Side-chain swaps in a minibinder against a bacterial four helix bundle protein

Target, a bacterial four helix bundle protein: MAYKDFSEMPVWQKAFALLLKIYEVTKTYPTEEKYGLVSDMRRAANSVTNNISEGFGRYERLDKTRFYKIYRGSCYELINQSMASQALGFITDKDKDELTNGYRGVIADLDPMIKSIETSPKK

Starting binder, 66 residues: DDAIDRIFAVVATLIRQAFPDKDPDFVDEMVEYAREEVEDDSDPSSPGDIVQKIAEAAIEFLERRR

Predicted complex (target, then binder):
């Protein structure tokens, strides 16, 4: 399935929805977290969407996988930060589950894409 | 800008889905605010920068109007 734009990619749409959720939940974090968890979580969430769109825009297939792999780490960072946020009482168990399951879903969508590109490089 | 139009064709739906409890007219205003913020940007941006601006504008709109 070829997409005309990164915004048609289901994985990108999933990551964008999660990005909005991250901004929404971090809005109510304590002020002392403004340059801590709030800043870190928003930066990591933007890294996920940015690297999906940047990978989509690359001409060479192996260049695409470089970007796809970078935000895989950002997804795990967000999973960790969501768990920490819940443990600190900043978000509910429901919000923590939504965020962690969401970013695990992004990883699950990306890993087959990376594997497909790496096992069948374009000639 | 054709690229901005294509992005917003999808993003408007995603924003509505993110705020299902808000009045549809309120969400429409949020989407238009985000579009205006992106279109007023004088610095050419990568697709990733555009997406970040959309998210920031949508939440800024929500914060200002509760």
């Amino acid at each position: 399935m070829a997409y005309k734009d990164f915004s048609e990619m289901p994985v990108w749409q999933k990551a964008f929805a999660l990005l909005l959720k991250i901004y929404e939940v971090t809005k109510t974090y304590p002020t002392e977290e403004k340059y801590g968890l709030v800043s870190d979580m928003r930066r990591a969430a933007n890294s996920v969407t940015n690297n999906i769109s940047e990978g989509f825009g690359r001409y060479e297939r192996l260049d695409k996988t470089r970007f796809y792999k970078i935000y895989r780490g950002s997804c795990y960072e967000l999973i960790n930060q969501s768990m920490a946020s819940q443990a600190l009482g900043f978000i509910t168990d429901k919000d923590k589950d939504e965020l962690t399951n969401g970013y695990r879903g992004v990883i699950a969508d990306l890993d087959p894409m990376i594997k497909s590109i790496e096992t069948s490089p374009k000639k | 800008d054709d690229a901005i139009d294509r992005i917003f064709a999808v993003v408007a739906t995603l924003i509505r889905q993110a705020f299902p409890d808000k009045d549809p007219d309120f969400v429409d205003e949020m989407v238009e605010y985000a579009r205006e913020e992106v279109e007023d940007d004088s610095d050419p941006s990568s697709p990733g920068d555009i997406v970040q601006k959309i998210a920031e504008a949508a939440i800024e709109f929500l914060e200002r109007r509760r």

The site is mostly helical. Binder helices 1 and 3 cover a hydrophobic patch made of target Phe6, Trp12, Phe16, Leu19, Leu20 and Tyr23, bordered by polar target residues such as Ser7, Lys27 and Asn46. All structures here are computer models, and every effect on binding is predicted from them, not measured. Each variant is built on the working design, the best one so far.

The first swap, p.Gln52Ile, replaces a helix 3 glutamine that rests against target Asn46. What it does to predicted binding is weaken it, so the starting design stays. The variant has no reliable pose; a branched hydrocarbon may be a poor neighbor for that polar amide.

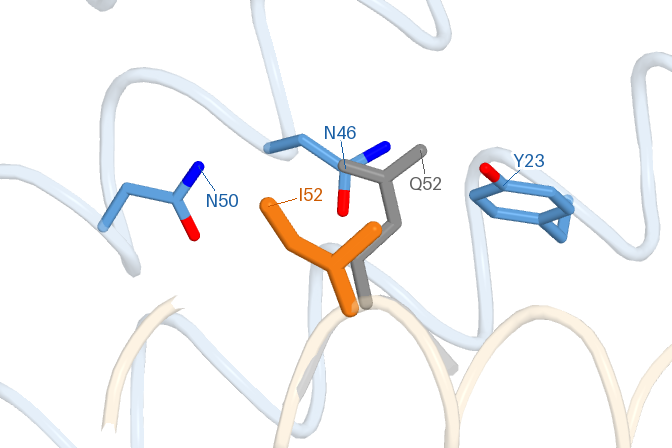
The p.Gln52Ile swap, overlaid on the earlier pose near target Tyr23, Asn46 and Asn50, with the old side chain gray, the new one orange and target residues blue. Here and below, any dashes link polar atoms that lie close in one sampled model; some don't hold up in repeat predictions, and the text doesn't count them.

Next, p.Val10Gly removes a helix 1 side chain touching target Ser7 and Gln13, while p.Gln52Glu puts a charge beside target Asn46. This variant, modelled against the target: a loss in affinity. Its placement is uncertain. Glycine can cost packing and helix stability, but the two swaps cannot be judged separately.

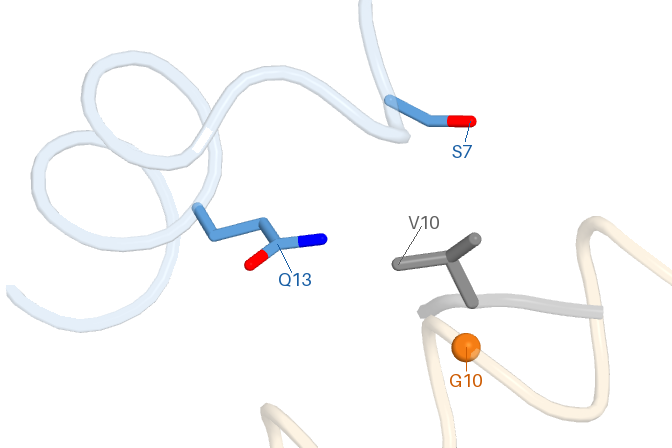
The p.Val10Gly swap with target Ser7 and Gln13.

Today's pair is p.Arg6Lys, at a helix 1 salt bridge to target Asp5, and p.Gln52Met, beside target Asn46. Predicted call: reduces binding. No dependable pose emerges. Lysine's shorter reach or the loss of the glutamine amide could be responsible.

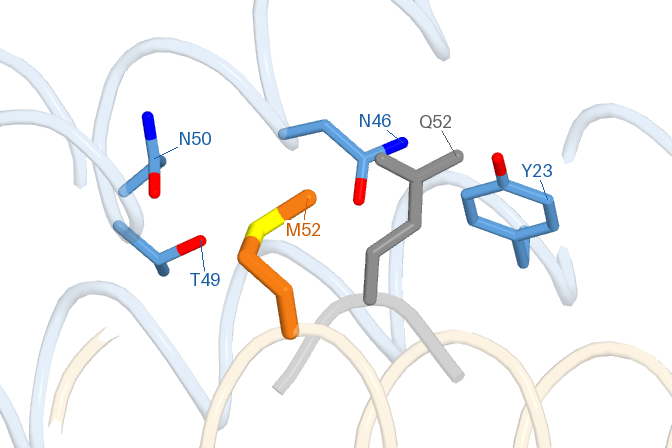
The p.Gln52Met swap with target Tyr23, Asn46, Thr49 and Asn50.

The swap p.Val11Leu enlarges a helix 1 residue seated on target Trp12 and Phe16, and p.Gly48Gln adds a side chain where helix 3 skims target Asn50, Ser53 and Glu54. In the computed complex, this variant binds less favorably than the working design. Its contacts are unresolved, though crowding at either position is plausible.

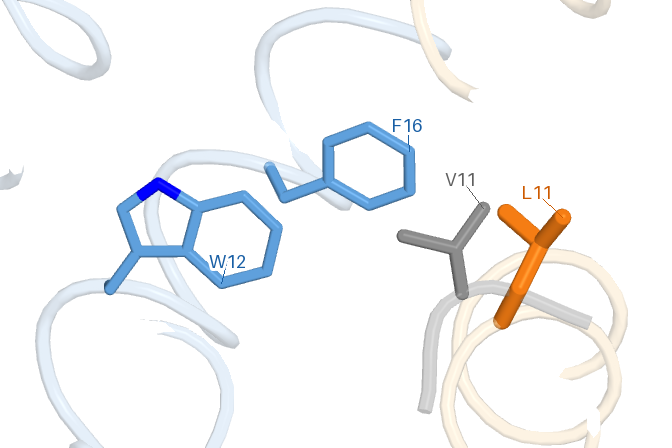
The p.Val11Leu swap with target Trp12 and Phe16.

In the loop before helix 3, p.Ser46Thr adds a methyl to a serine that hydrogen-bonds to target Glu54. The predicted outcome for engagement is essentially no change, and the swap is not kept. Thr46 has no consistent partner, and binder Val51 loses contact with target Phe6, suggesting that neither lost interaction matters much.

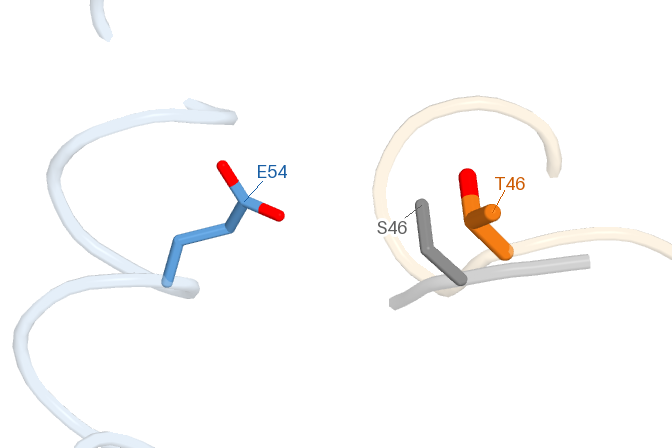
The p.Ser46Thr swap with target Glu54.

Near the end of helix 3, p.Glu63Ser shortens a residue lying against target Lys27. Introducing it is expected to raise binding, and it enters the working design. Ser63 hydrogen-bonds to that lysine. The glutamate made no salt bridge despite its charge, so a well-placed hydroxyl may serve better.

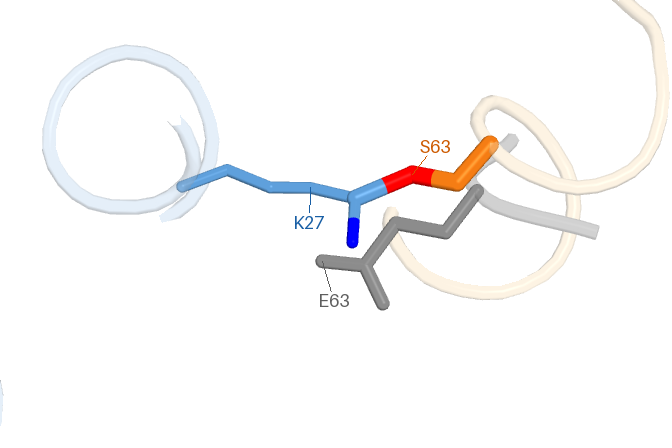
The p.Glu63Ser swap with target Lys27.

The pair p.Val51Leu and p.Gln52Lys alters a helix 3 valine nestled among target Phe6, Trp12 and Phe16, and its neighbor on target Asn46. What this does to modelled binding is weaken it sharply. The binder cannot be placed with confidence. Leucine may overfill the aromatic cluster, although the lysine could also contribute.

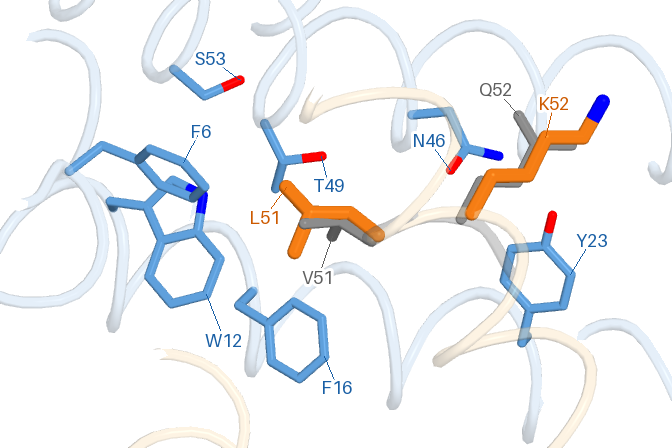
The swaps p.Val51Leu and p.Gln52Lys with target Phe6, Trp12, Phe16, Tyr23 and Asn46.

Four swaps come together: p.Ile15Tyr on target Phe16, p.Pro47Tyr on target Phe6, p.Gly48Gln at a faint contact with target Asn50 and Ser53, and p.Val51Trp in the aromatic cluster. This variant, modelled against the target: a large loss in affinity. There is no trustworthy pose, but so much added bulk probably keeps the helices from seating.

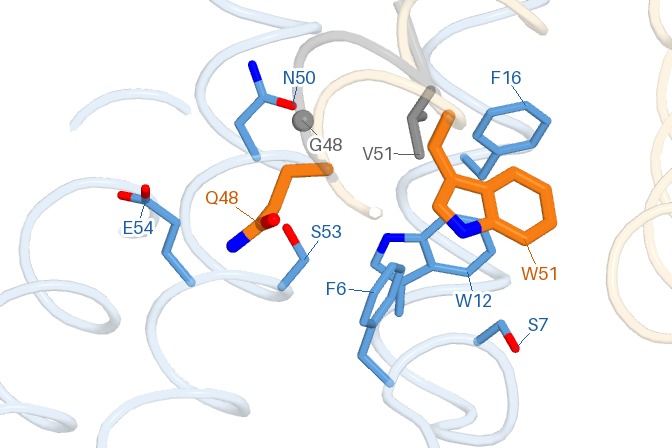
The swaps p.Val51Trp and p.Gly48Gln with target Phe6, Trp12, Phe16, Asn50 and Ser53.

Late in helix 1, p.Ala18Tyr replaces an alanine that only grazes target Leu20, while p.Pro20Lys changes a loop residue with no lasting target contact. Predicted call: enhances binding, and both carry forward. Tyr18 lies across target Leu20, Lys21 and Glu24 and hydrogen-bonds to that glutamate; binder Lys20 finds no partner. The ring's new surface probably outweighs two lost contacts, binder Val51 with target Phe6 and binder Ile54 with target Phe16, though the loop swap may also help.

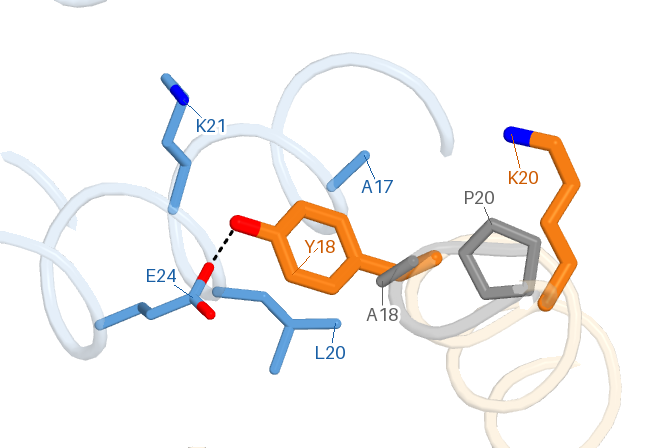
The swaps p.Ala18Tyr and p.Pro20Lys with target Ala17, Leu20, Lys21 and Glu24.

Next along helix 1, p.Phe19Leu replaces a ring that just brushes target Glu24. In the computed complex, the variant binds far less favorably than the working design and has no settled pose. So faint a contact does not explain this; the phenylalanine may support the binder's own fold.

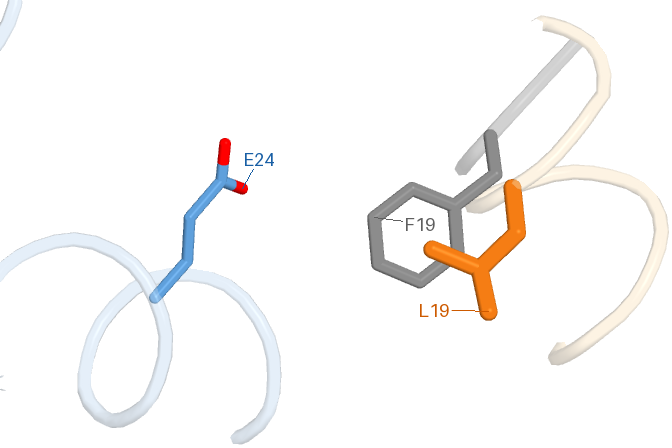
The p.Phe19Leu swap with target Glu24.

On helix 3, p.Ile59Asn changes a residue packed against target Tyr23 and Glu24, and p.Leu62Lys one that scarcely reaches that glutamate. The predicted outcome for engagement is a large loss. Asn59 still touches target Tyr23 and makes a backbone hydrogen bond with target Lys27. Lys62 forms a salt bridge to target Glu24, against which binder Tyr18 no longer packs. The new polar links may not repay the removal of two hydrophobic side chains.

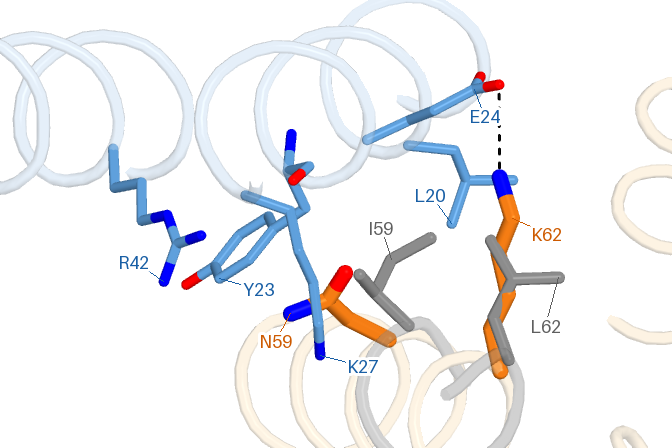
The swaps p.Ile59Asn and p.Leu62Lys with target Leu20, Tyr23, Glu24 and Lys27.

Now p.Val10Gly and p.Gln52Glu return, the first at target Ser7 and Gln13 and the second at target Asn46. With them come p.Glu60Asp and p.Arg64Glu, at helix 3 positions lacking stable target contacts. Introducing all four is expected to raise binding, and they join the working design. Asp60 forms a salt bridge with target Lys27, Glu52 stays on target Asn46, Gly10 hardly meets target Ser7, and Glu64 remains free.

Elsewhere, binder Leu14, Tyr18 and Ser63 gain packing with target Trp12, Ala17 and Lys27, respectively. Binder Ile7 and Tyr18 lose packing with target Phe6 and Glu24, and binder Glu56 loses its hydrogen bond to target Tyr23. The returning pair was unfavorable by itself, so the salt bridge is a plausible source of the gain, but the background has also changed and no swap is isolated.

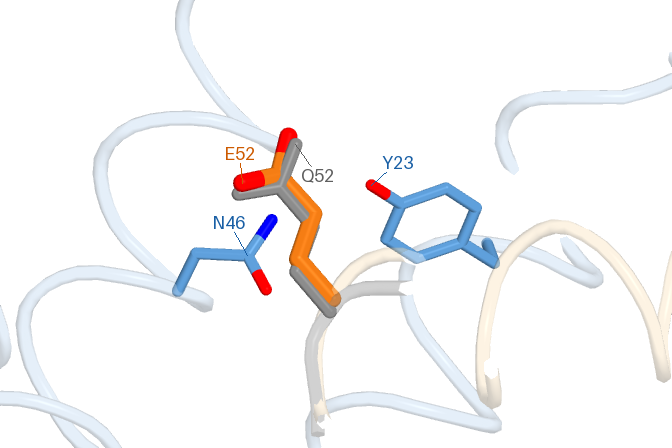
The p.Gln52Glu swap with target Tyr23 and Asn46.

The next variant combines p.Gly10Asn, at the light contact with target Ser7, and p.Asp60Ala, at the bridge to target Lys27. What the pair does to predicted binding is weaken it greatly. Asn10 packs against and hydrogen-bonds to target Ser7, and binder Ile7 regains target Phe6. However, the bridge disappears, as does the packing of binder Ser63 on target Lys27 and binder Ala55 on target Tyr23. This fits an important role for Asp60, without clearing the asparagine.

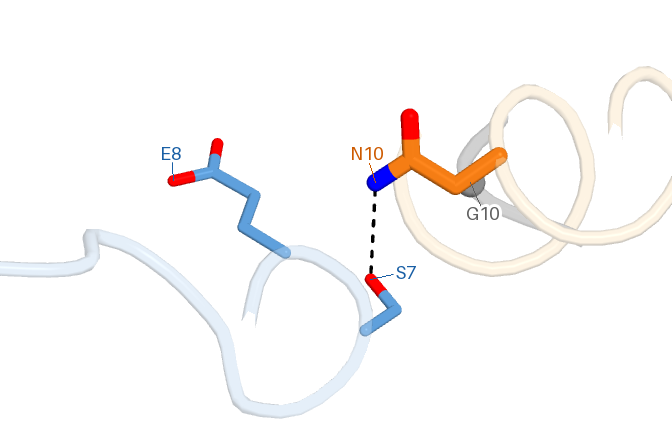
The p.Gly10Asn swap with target Ser7 and Glu8.

Here p.Arg6Trp alters a marginal contact with target Lys4 and Asp5, p.Gly10Ser another with target Ser7, and p.Glu52Asp the contact with target Asn46. Alongside them, p.Tyr18Phe changes the residue that covers target Ala17, Leu20 and Lys21 and hydrogen-bonds to target Glu24. This variant, modelled against the target: a steep drop in affinity, with no reliable pose. Phenylalanine cannot make that hydrogen bond, one possible cause among several.

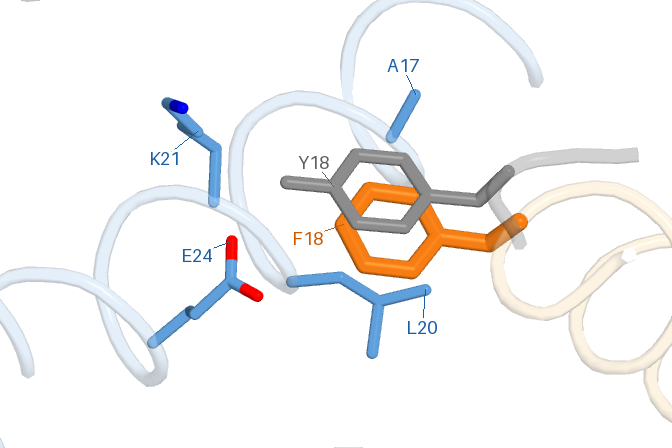
The p.Tyr18Phe swap with target Ala17, Leu20, Lys21 and Glu24.

Today's set is p.Leu14Val, against target Trp12, Gln13 and Phe16; p.Tyr18Pro, over the patch around target Leu20; p.Glu52Thr, by target Asn46; and p.Ala55Tyr, against target Leu19 and Tyr23. Predicted call: greatly reduces binding. The new contacts cannot be read with confidence. Helix 1 probably loses packing and may be distorted by proline, while tyrosine may not fit the alanine's space.

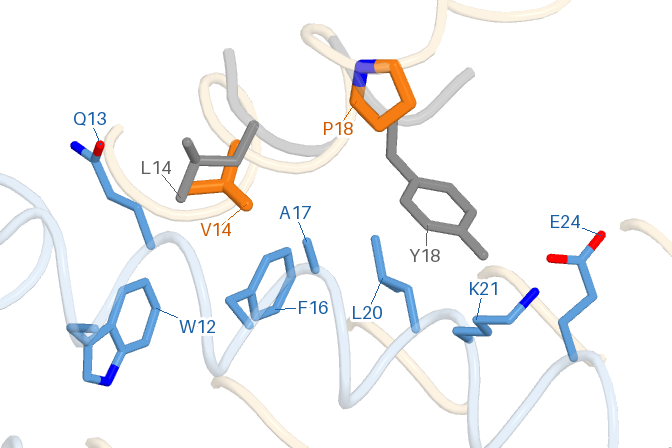
The swaps p.Tyr18Pro and p.Leu14Val, overlaid on the earlier pose near target Trp12, Phe16, Leu20 and Glu24.

The swaps p.Thr13Pro in helix 1, p.Asp21Lys in the following loop and p.Glu29Asp in helix 2 all affect residues without persistent target contacts. In the computed complex, this variant binds more favorably than the working design and replaces it. None of the new residues engages the target steadily, so contacts do not explain the gain. Proline usually strains a helix, which makes this result hard to generalize.

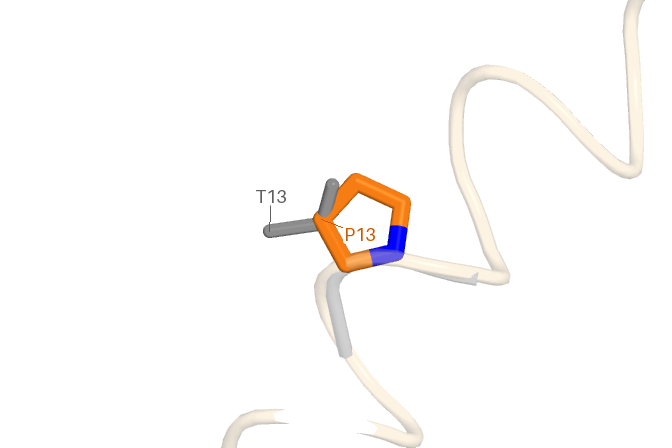
The p.Thr13Pro swap, with no target residue near enough to draw.

On helix 3, p.Glu52His changes the partner of target Asn46, p.Ile59Arg the residue lying on target Tyr23, Glu24 and Lys27, and p.Asp60Glu the acid bridging to that lysine. The predicted outcome for engagement is a heavy loss, and the variant is dropped. Its pose is uncertain. Arginine may repel the lysine and spoil packing, and glutamate at binder position 60 made no steady contact earlier.

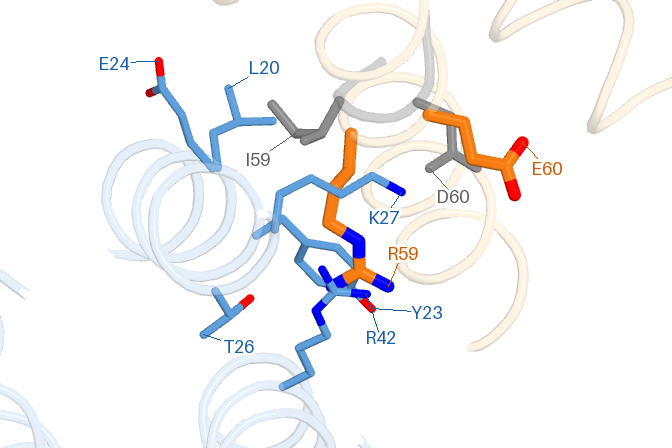
The swaps p.Ile59Arg and p.Asp60Glu, overlaid on the earlier pose near target Tyr23, Glu24, Lys27 and Arg42.

The best design overall carries p.Val10Gly, p.Thr13Pro, p.Ala18Tyr, p.Pro20Lys, p.Asp21Lys, p.Glu29Asp, p.Gln52Glu, p.Glu60Asp, p.Glu63Ser and p.Arg64Glu. Its interface is confidently modelled, and its predicted binding is far better than at the start.

Final binder: DDAIDRIFAGVAPLIRQYFKKKDPDFVDDMVEYAREEVEDDSDPSSPGDIVEKIAEAAIDFLSERR

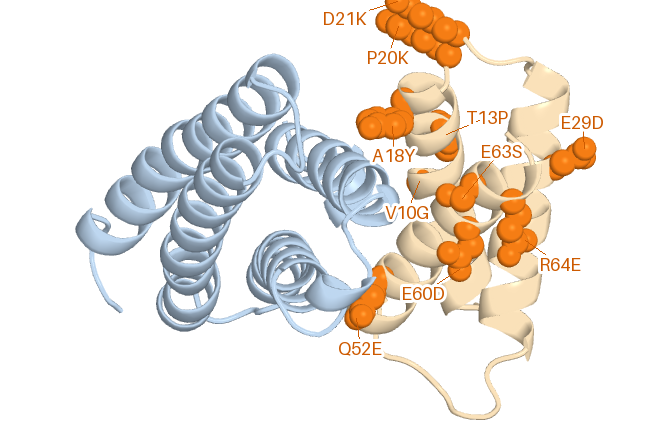
The whole final complex, with the target pale blue, the binder pale orange and side chains that differ from the start as orange spheres.

The predictions favor a hydrophobic center of modestly sized side chains: binder Val11, Leu14, Ile15 and Val51 over target Trp12 and Phe16, binder Pro47 on target Phe6, and binder Ala55 and Ile59 along target Tyr23. At the edge, they favor a tyrosine at binder position 18, covering target Leu20 and hydrogen-bonding to target Glu24, and the short polar side chains of binder Asp60 and Ser63 beside target Lys27. Glutamine or glutamate at binder position 52 suits target Asn46, and binder Phe19 is best kept despite its slight contact. Mostly on the evidence of combined swaps, the predictions disfavor enlarging the central residues, adding a side chain at binder Gly48, making binder position 59 polar or charged, and giving up the salt bridge to target Lys27.